Fitting a nanobody to a periplasmic divalent cation tolerance protein

How does a binder grip a surface where oily and polar groups lie side by side? This site on the periplasmic divalent cation tolerance protein of Gammaproteobacteria mixes isoleucine, leucine and tyrosine with glutamates, glutamines and small hydroxyl side chains, spread over helices and loops. Covering the nonpolar groups can pay, but any polar group that loses its water needs a new partner.

The binder is a 117-residue nanobody. All structures and binding verdicts here come from computation, with no experimental measurement behind them.

Target sequence: MKPLMVLCSAPTSELAQEIASGLIKERLAACVQILPQMQSFYHWQGKVESASEYLLLIKTNTSQYSTVESYIQITHEYQVPEIIAIDISHGLPQYLTWLNGEVSV

Starting nanobody: DVQLVESGGGVVQPGGSLRLSCVASGYTVSTWAHGWYRQAPGKEREKVAHILENGRTFYADSAKGRFTISRDESKNTVYLQMNSLRPEDTAAYYCRAVDTDGGGQYWGQGTLVTVSS

Computed backbone of the complex, before any changes:
Amino acid sequence: MKPLMVLCSAPTSELAQEIASGLIKERLAACVQILPQMQSFYHWQGKVESASEYLLLIKTNTSQYSTVESYIQITHEYQVPEIIAIDISHGLPQYLTWLNGEVSV
Amino acid sequence: DVQLVESGGGVVQPGGSLRLSCVASGYTVSTWAHGWYRQAPGKEREKVAHILENGRTFYADSAKGRFTISRDESKNTVYLQMNSLRPEDTAAYYCRAVDTDGGGQYWGQGTLVTVSS
């Protein structure tokens, strides 16, 4: 099972914390970090828009990815959030062993 | 196209049981995520239970151990079995579906549950 880092944006600190807590409690992720508030810029309906958001760094693996994705989607009430996964190509062996052990239950 | 119709609400005494049904049309229930939510008068709508496409379930602390979310693909229905009902469970209960491919969200009209002697 390959380790993944999943990136997800949330519009509020409260939602970010709900997602993070739920993923950990349900052993869908080994670790979730919530970064300080950030600014996001994107095109929306032909205009450049900006928003204040919180980025979640979700450490999980390939076996849990689809469940993580669906969990985040149903936790949001209004939009499909940005959810993308990045392969963890290298890591400290003890850390990666710990990561996989925490989400394999 | 997509419709969710709740039923099974009613008046029940404390300690009683009810089973709520959410009949879906326009899609197959096993392909989307679903949840039950409730709203008591004067209160914000709160999560009760979720079921994901793969069948994994999640519960609010207030529901854990007493309520069970499930689905029956042959009837295209999502259920909420409510046991050991308490007066604080009195609320309108709503079914929600989330299209995890296309991003759409759909709500039923709600069914009223009243727990009182």

Residues are numbered sequentially along each chain, without an antibody numbering scheme. Every edit is to the nanobody, and each design is built on and compared with the working design, the best one so far.

Q: Can T57D, in CDR2, be regarded as beneficial for engaging the target?

A: No, it is predicted to be inconsequential. Neither threonine nor aspartate keeps a steady contact with the target, so the new charge seems to have nothing to act on. The starting nanobody remains the working design.

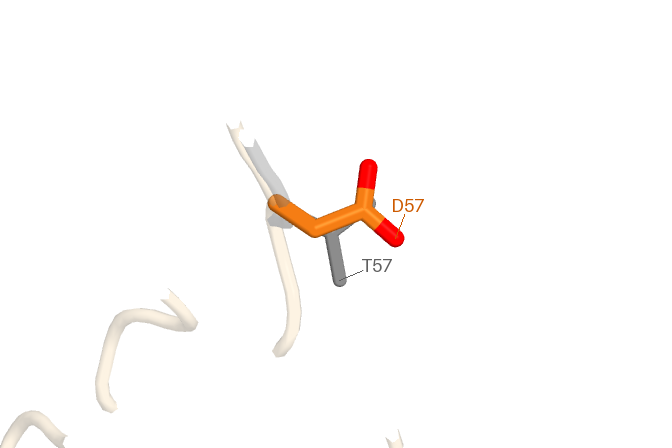
T57D, with no target residue near enough to draw; close-ups show the old side chain in gray, the new in orange and target residues in blue. Dashes in these pictures mark polar contacts in a single prediction; a bond that most other predictions lack is treated as absent in the text.

Q: Do the CDR3 edits T100L, G102N and G104T compromise recognition of the target?

A: No, predicted recognition improves. L100 keeps threonine's packing and backbone hydrogen bond with target Q73, and its longer, nonpolar side chain also reaches target S70. Where the glycines had no lasting contact, N102 forms a backbone hydrogen bond with target Q79, and T104 hydrogen-bonds to the same residue. Holding both helix and loop plausibly helps, though no single edit can take the credit. All three enter the working design.

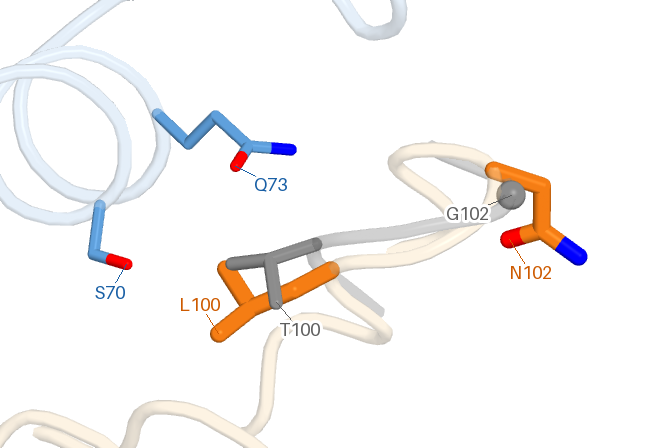
T100L and G102N, with target S70 and Q73.

Q: Will L52A and R56Y, in CDR2, let the binder engage the target more strongly?

A: No, it is expected to engage far less strongly. L52 lies against target S70 and Y71, whereas the small alanine only grazes S70 and I74. Y56 retains arginine's hydrogen bond to the backbone of target E26 and adds packing with L28 and T67, but binder N102 loses its bond to target Q79. Removing leucine's bulk is a likely cost, although the edits are not separated. Neither is kept.

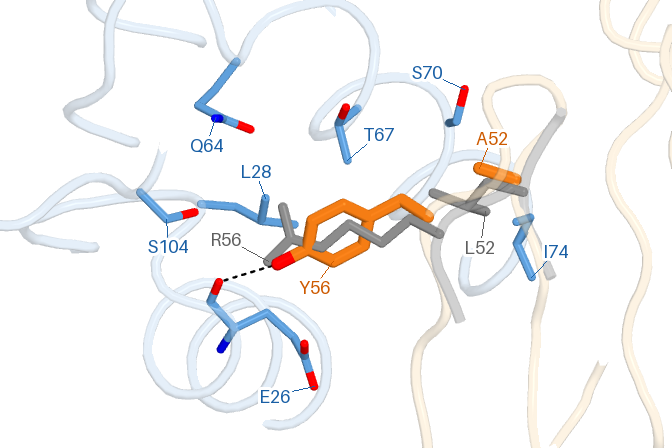
L52A and R56Y, with target residues including E26, L28, T67, S70 and I74.

Q: Suppose someone swaps in F58Y in CDR2, with L100I and N102L in CDR3. Is that an upgrade for binding?

A: No, it is a large predicted downgrade. Y58 meets target E26, L28 and Y71 as phenylalanine does, and I100 preserves leucine's contacts. L102 gives up the backbone hydrogen bond to target Q79 and merely brushes Q79 and V80. That loss, the added hydroxyl at 58 or the altered branching at 100 could each contribute. The working design stands.

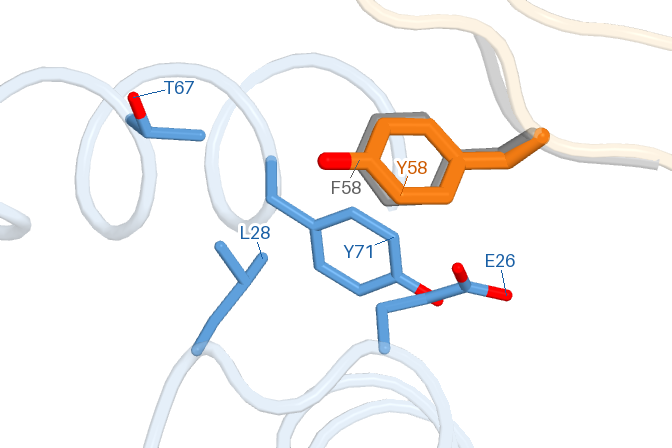
F58Y, with target E26, L28, T67 and Y71.

Q: Can F58N in CDR2, with L100D and G103H in CDR3, be regarded as beneficial?

A: No, the set is predicted to be highly detrimental. This design cannot be placed reliably on the target, so its contacts are unknown. It replaces the ring that covers target E26, L28 and Y71 with a small amide, puts a charge where leucine meets target S70 and Q73, and enlarges a glycine near target Q79. Lost nonpolar packing is a reasonable guess at the cause. All three edits are dropped.

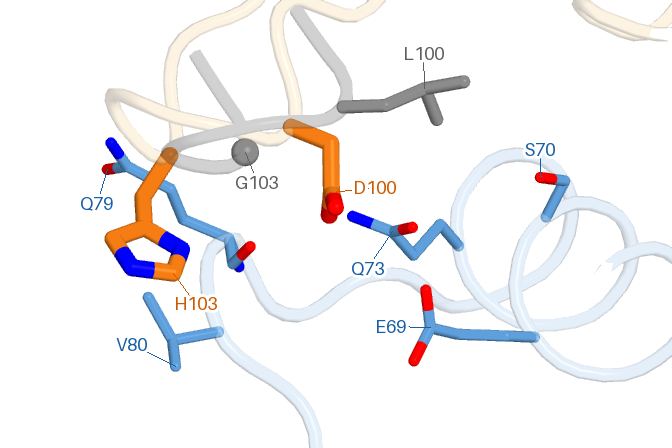
L100D and G103H laid onto the working design's pose, with target E69, S70, Q73, Q79 and V80.

Q: Does V98L, in CDR3, compromise recognition of the target?

A: No, modelled recognition improves. In the working design, valine rests against target I74 alone. Leucine, one carbon longer, spans both Q73 and I74, and probably fills the space over this helix better without burying a new polar group. V98L is carried forward.

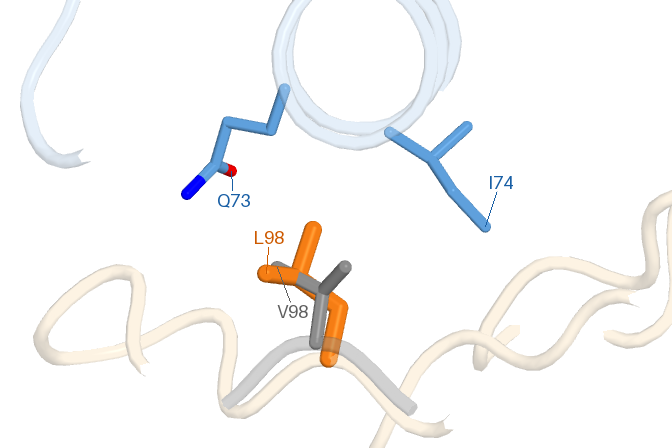
V98L, with target Q73 and I74.

Q: With CDR3 now altered, will T57D in CDR2 let the binder engage more strongly?

A: No, it is computed to engage about as strongly. Threonine and aspartate both only skim target E26, apparently too lightly for the charge to matter. The edit is set aside.

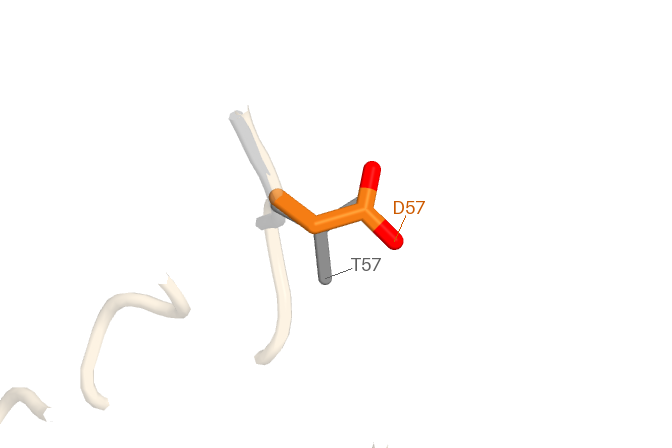
T57D, with no target residue close enough to be shown.

Q: Suppose Q105N is swapped into CDR3. Is that an upgrade?

A: No, the prediction is more of a wash. The amide side chain becomes shorter, but neither version stays in contact with the target. The working design keeps Q105.

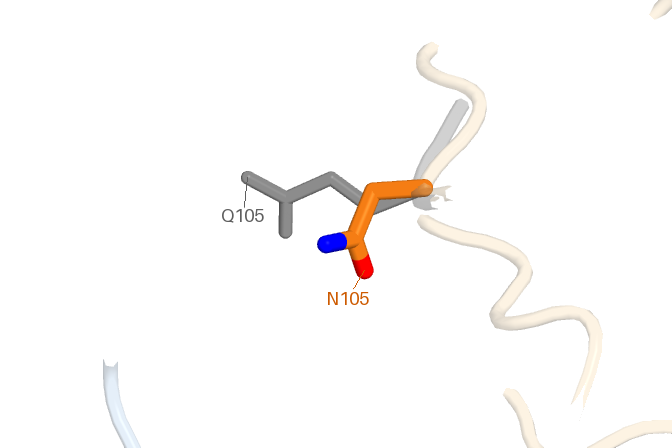
Q105N, with no target residue within drawing range.

Q: Can L52F and E53D, in CDR2, be regarded as beneficial for engagement?

A: No, they are predicted to be severely detrimental. F52 keeps leucine's contacts with target S70 and Y71 and adds I74, while the shorter D53 loses glutamate's hydrogen bond to target S70. The missing bond or an awkward fit of the rigid ring may outweigh the added contact. Both edits are discarded.

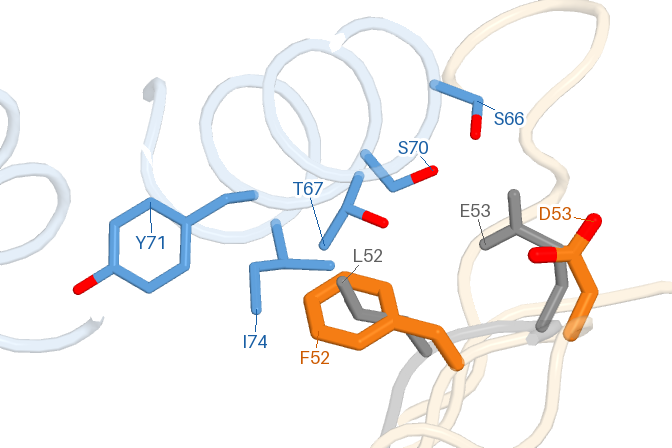
L52F and E53D, with target S66, T67, S70, Y71 and I74.

Q: Do F58W in CDR2 and G103S and T104N in CDR3 compromise recognition?

A: Yes, predicted recognition is compromised. W58 lies against target Y71 and hydrogen-bonds to it, but lacks phenylalanine's packing with E26 and L28. S103 and N104 turn faint contacts with target Q79 into hydrogen bonds. Elsewhere, binder K47 gains a bond to target T75 but loses its salt bridge with E18, and binder L100 and N102 lose their backbone hydrogen bonds. The new bonds seem to come at the expense of the existing fit, and none of the edits is kept.

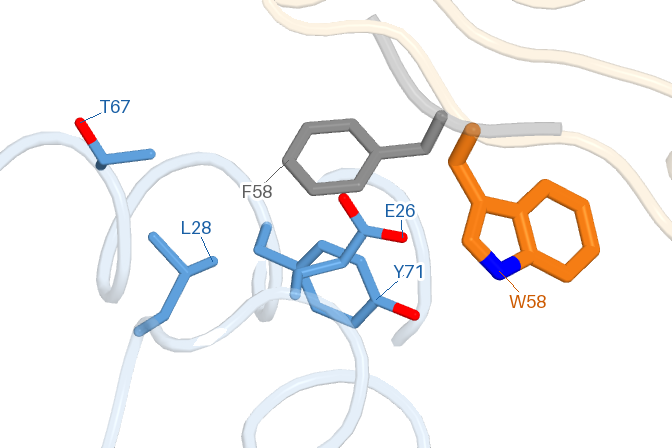
F58W, with target E26, L28, T67 and Y71.

Q: Will G103D, in CDR3, let the binder engage the target more strongly?

A: No, far less strongly, by prediction. Aspartate presses against target Q79, which glycine hardly reaches. Meanwhile binder L52 loses target Y71, binder E53 its hydrogen bond to S70, and binder L98 its packing with Q73. Glycine allows backbone shapes that other residues resist, so a charged side chain here may reshape the loop or shift the whole nanobody. G103 stays.

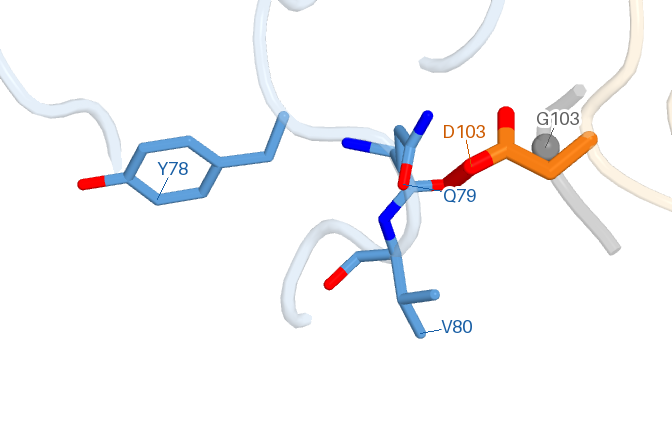
G103D, with target Y78, Q79 and V80.

Q: Suppose R56L and T57D are swapped into CDR2 together. Is that an upgrade for binding?

A: Yes, it is a predicted upgrade. L56 gives up arginine's hydrogen bond to the backbone of target E26 and only lightly touches E26, L28 and T67. D57 skims E26 as threonine does, and binder F58 loses its packing with target L28. These contacts do not explain the gain. Since T57D alone makes little difference, R56L is the likelier source, perhaps with help from its neighbor. Both join the working design.

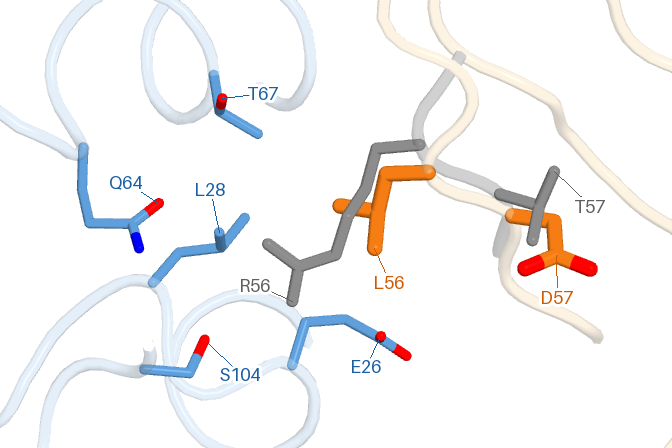
R56L and T57D, with target residues including E26, L28 and T67.

Q: Can F58Y by itself be regarded as beneficial?

A: No, it is computed to be strongly detrimental. Phenylalanine at this CDR2 position sits against target E26 and Y71, while tyrosine makes only glancing contact with them. Binder K47 also loses its hydrogen bond to the backbone of target T75. The sole chemical difference is a hydroxyl, which suggests that this spot accommodates an extra polar group poorly. F58 is retained.

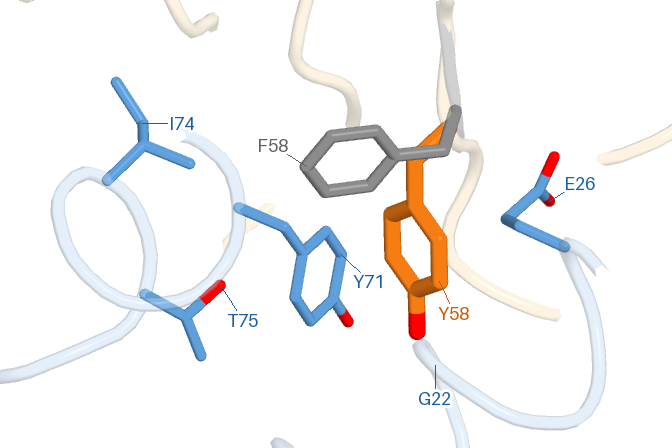
F58Y, with target G22, E26, Y71, I74 and T75.

Q: Do L52K and L56N, in CDR2, compromise recognition of the target?

A: Yes, recognition is predicted to be badly compromised. No trustworthy bound arrangement emerges, so the new contacts cannot be described. L52 lies firmly against target S70 and Y71 while L56 touches the target only lightly, making the charge at 52 the more likely culprit, though this is unproven. Both leucines stay.

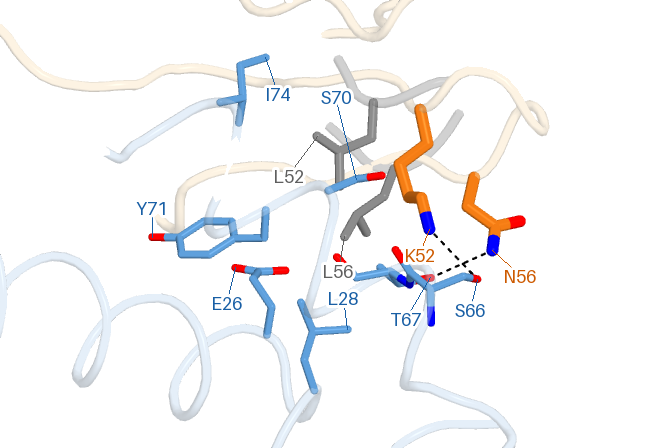
L52K and L56N, with target residues including E26, L28, T67, S70 and Y71.

Q: Will L56R in CDR2 and N102T in CDR3 let the binder engage more strongly?

A: No, it is expected to engage less strongly. Arginine regains its hydrogen bond to the backbone of target E26, binder F58 again meets target L28, and T102 keeps the backbone bond to target Q79. The contacts offer no reason for the decline. It fits a preference for leucine at 56, but N102T may share the blame. Neither edit is adopted.

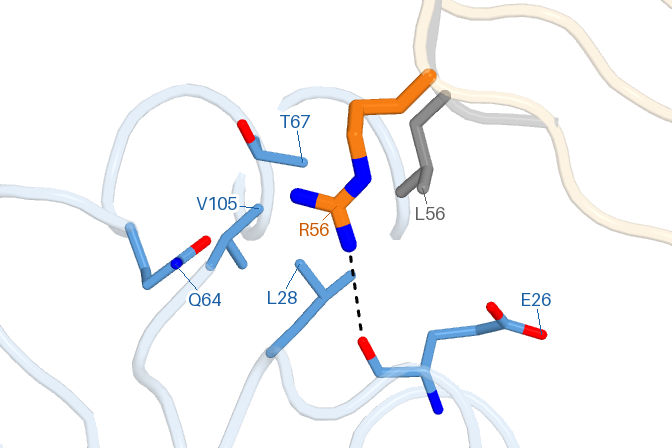
L56R, with target residues including E26, L28 and T67.

Q: Suppose N102P is swapped into CDR3. Is that an upgrade?

A: No, it is a modelled downgrade. The backbone hydrogen bond to target Q79 gives way to a faint touch, and binder A33 in CDR1 loses its packing with target I74. Proline has no backbone NH and restricts loop shape, either of which could account for this. N102 remains.

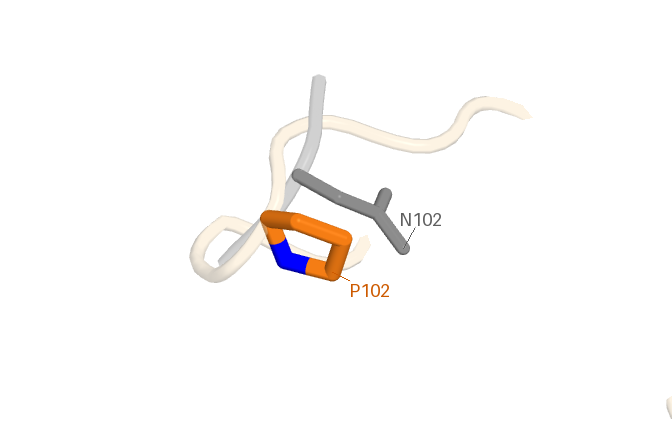
N102P, with no target residue near enough to appear.

Q: Can L52T in CDR2, paired with N102T in CDR3, be regarded as beneficial?

A: No, the pair is predicted to be very detrimental. T102 holds the backbone bond to target Q79, but the short, polar T52 loses target Y71 and scarcely reaches S70. Binder K47 loses its links to target E18 and T75, and binder N54 its hydrogen bond to T67, despite some new packing elsewhere. The drop exceeds that of the other design containing N102T, which points toward L52T without isolating it. The working design is unchanged.

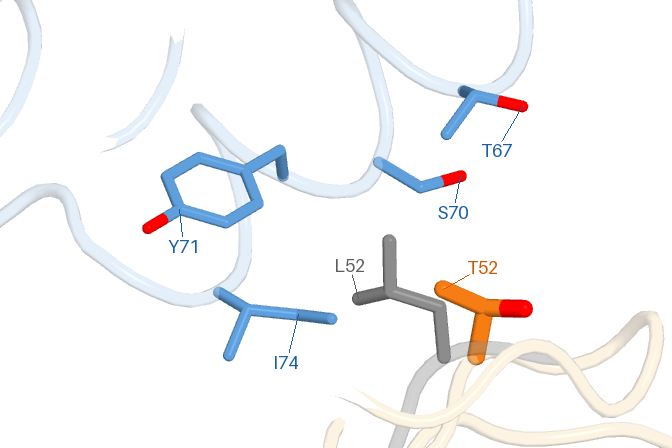
L52T, with target T67, S70, Y71 and I74.

The best design overall carries R56L, T57D, V98L, T100L, G102N and G104T. It is predicted to bind far better than the starting nanobody, and its interface is modelled with confidence.

Final sequence: DVQLVESGGGVVQPGGSLRLSCVASGYTVSTWAHGWYRQAPGKEREKVAHILENGLDFYADSAKGRFTISRDESKNTVYLQMNSLRPEDTAAYYCRALDLDNGTQYWGQGTLVTVSS

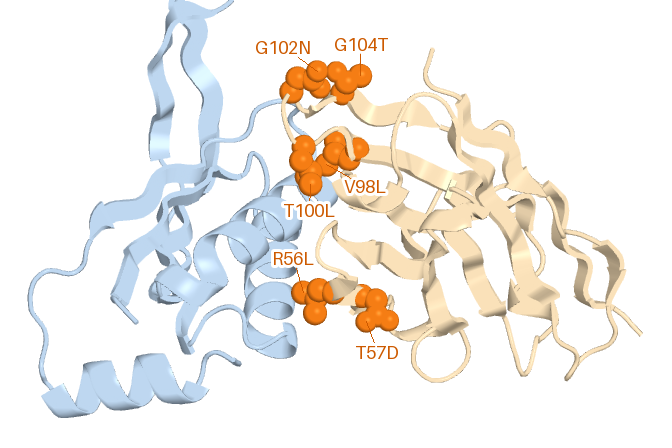
The whole final complex, with the target in pale blue, the binder in pale orange and side chains that differ from the start as orange spheres.

What does this target want from a binder? The predictions favor well-fitted nonpolar side chains over the helix bearing target S70, Y71, Q73 and I74. That means leucine at binder positions 52, 98 and 100, and phenylalanine at 58 against target E26 and Y71, with binder A33 and H50 helping to cover I74. Single edits support L98 and F58, while the case for L52 and L100 rests on combined edits. Leucine also appears preferable to arginine at 56, at least beside D57.

Around that core, the predictions favor keeping the polar links from framework K47 to target E18 and T75, E53 to target S70, N54 to target T67, and R96 to the backbone of target I74, along with the backbone bonds from L100 and N102 to target Q73 and Q79. The lone edits at binder positions 57 and 105 matter little.

The predictions disfavor tyrosine at 58, proline at 102 and aspartate in place of glycine at 103, and every design that replaces L52 with a smaller, aromatic or charged residue fares far worse. They favor preserving the fit across the helix over adding a contact that disturbs it.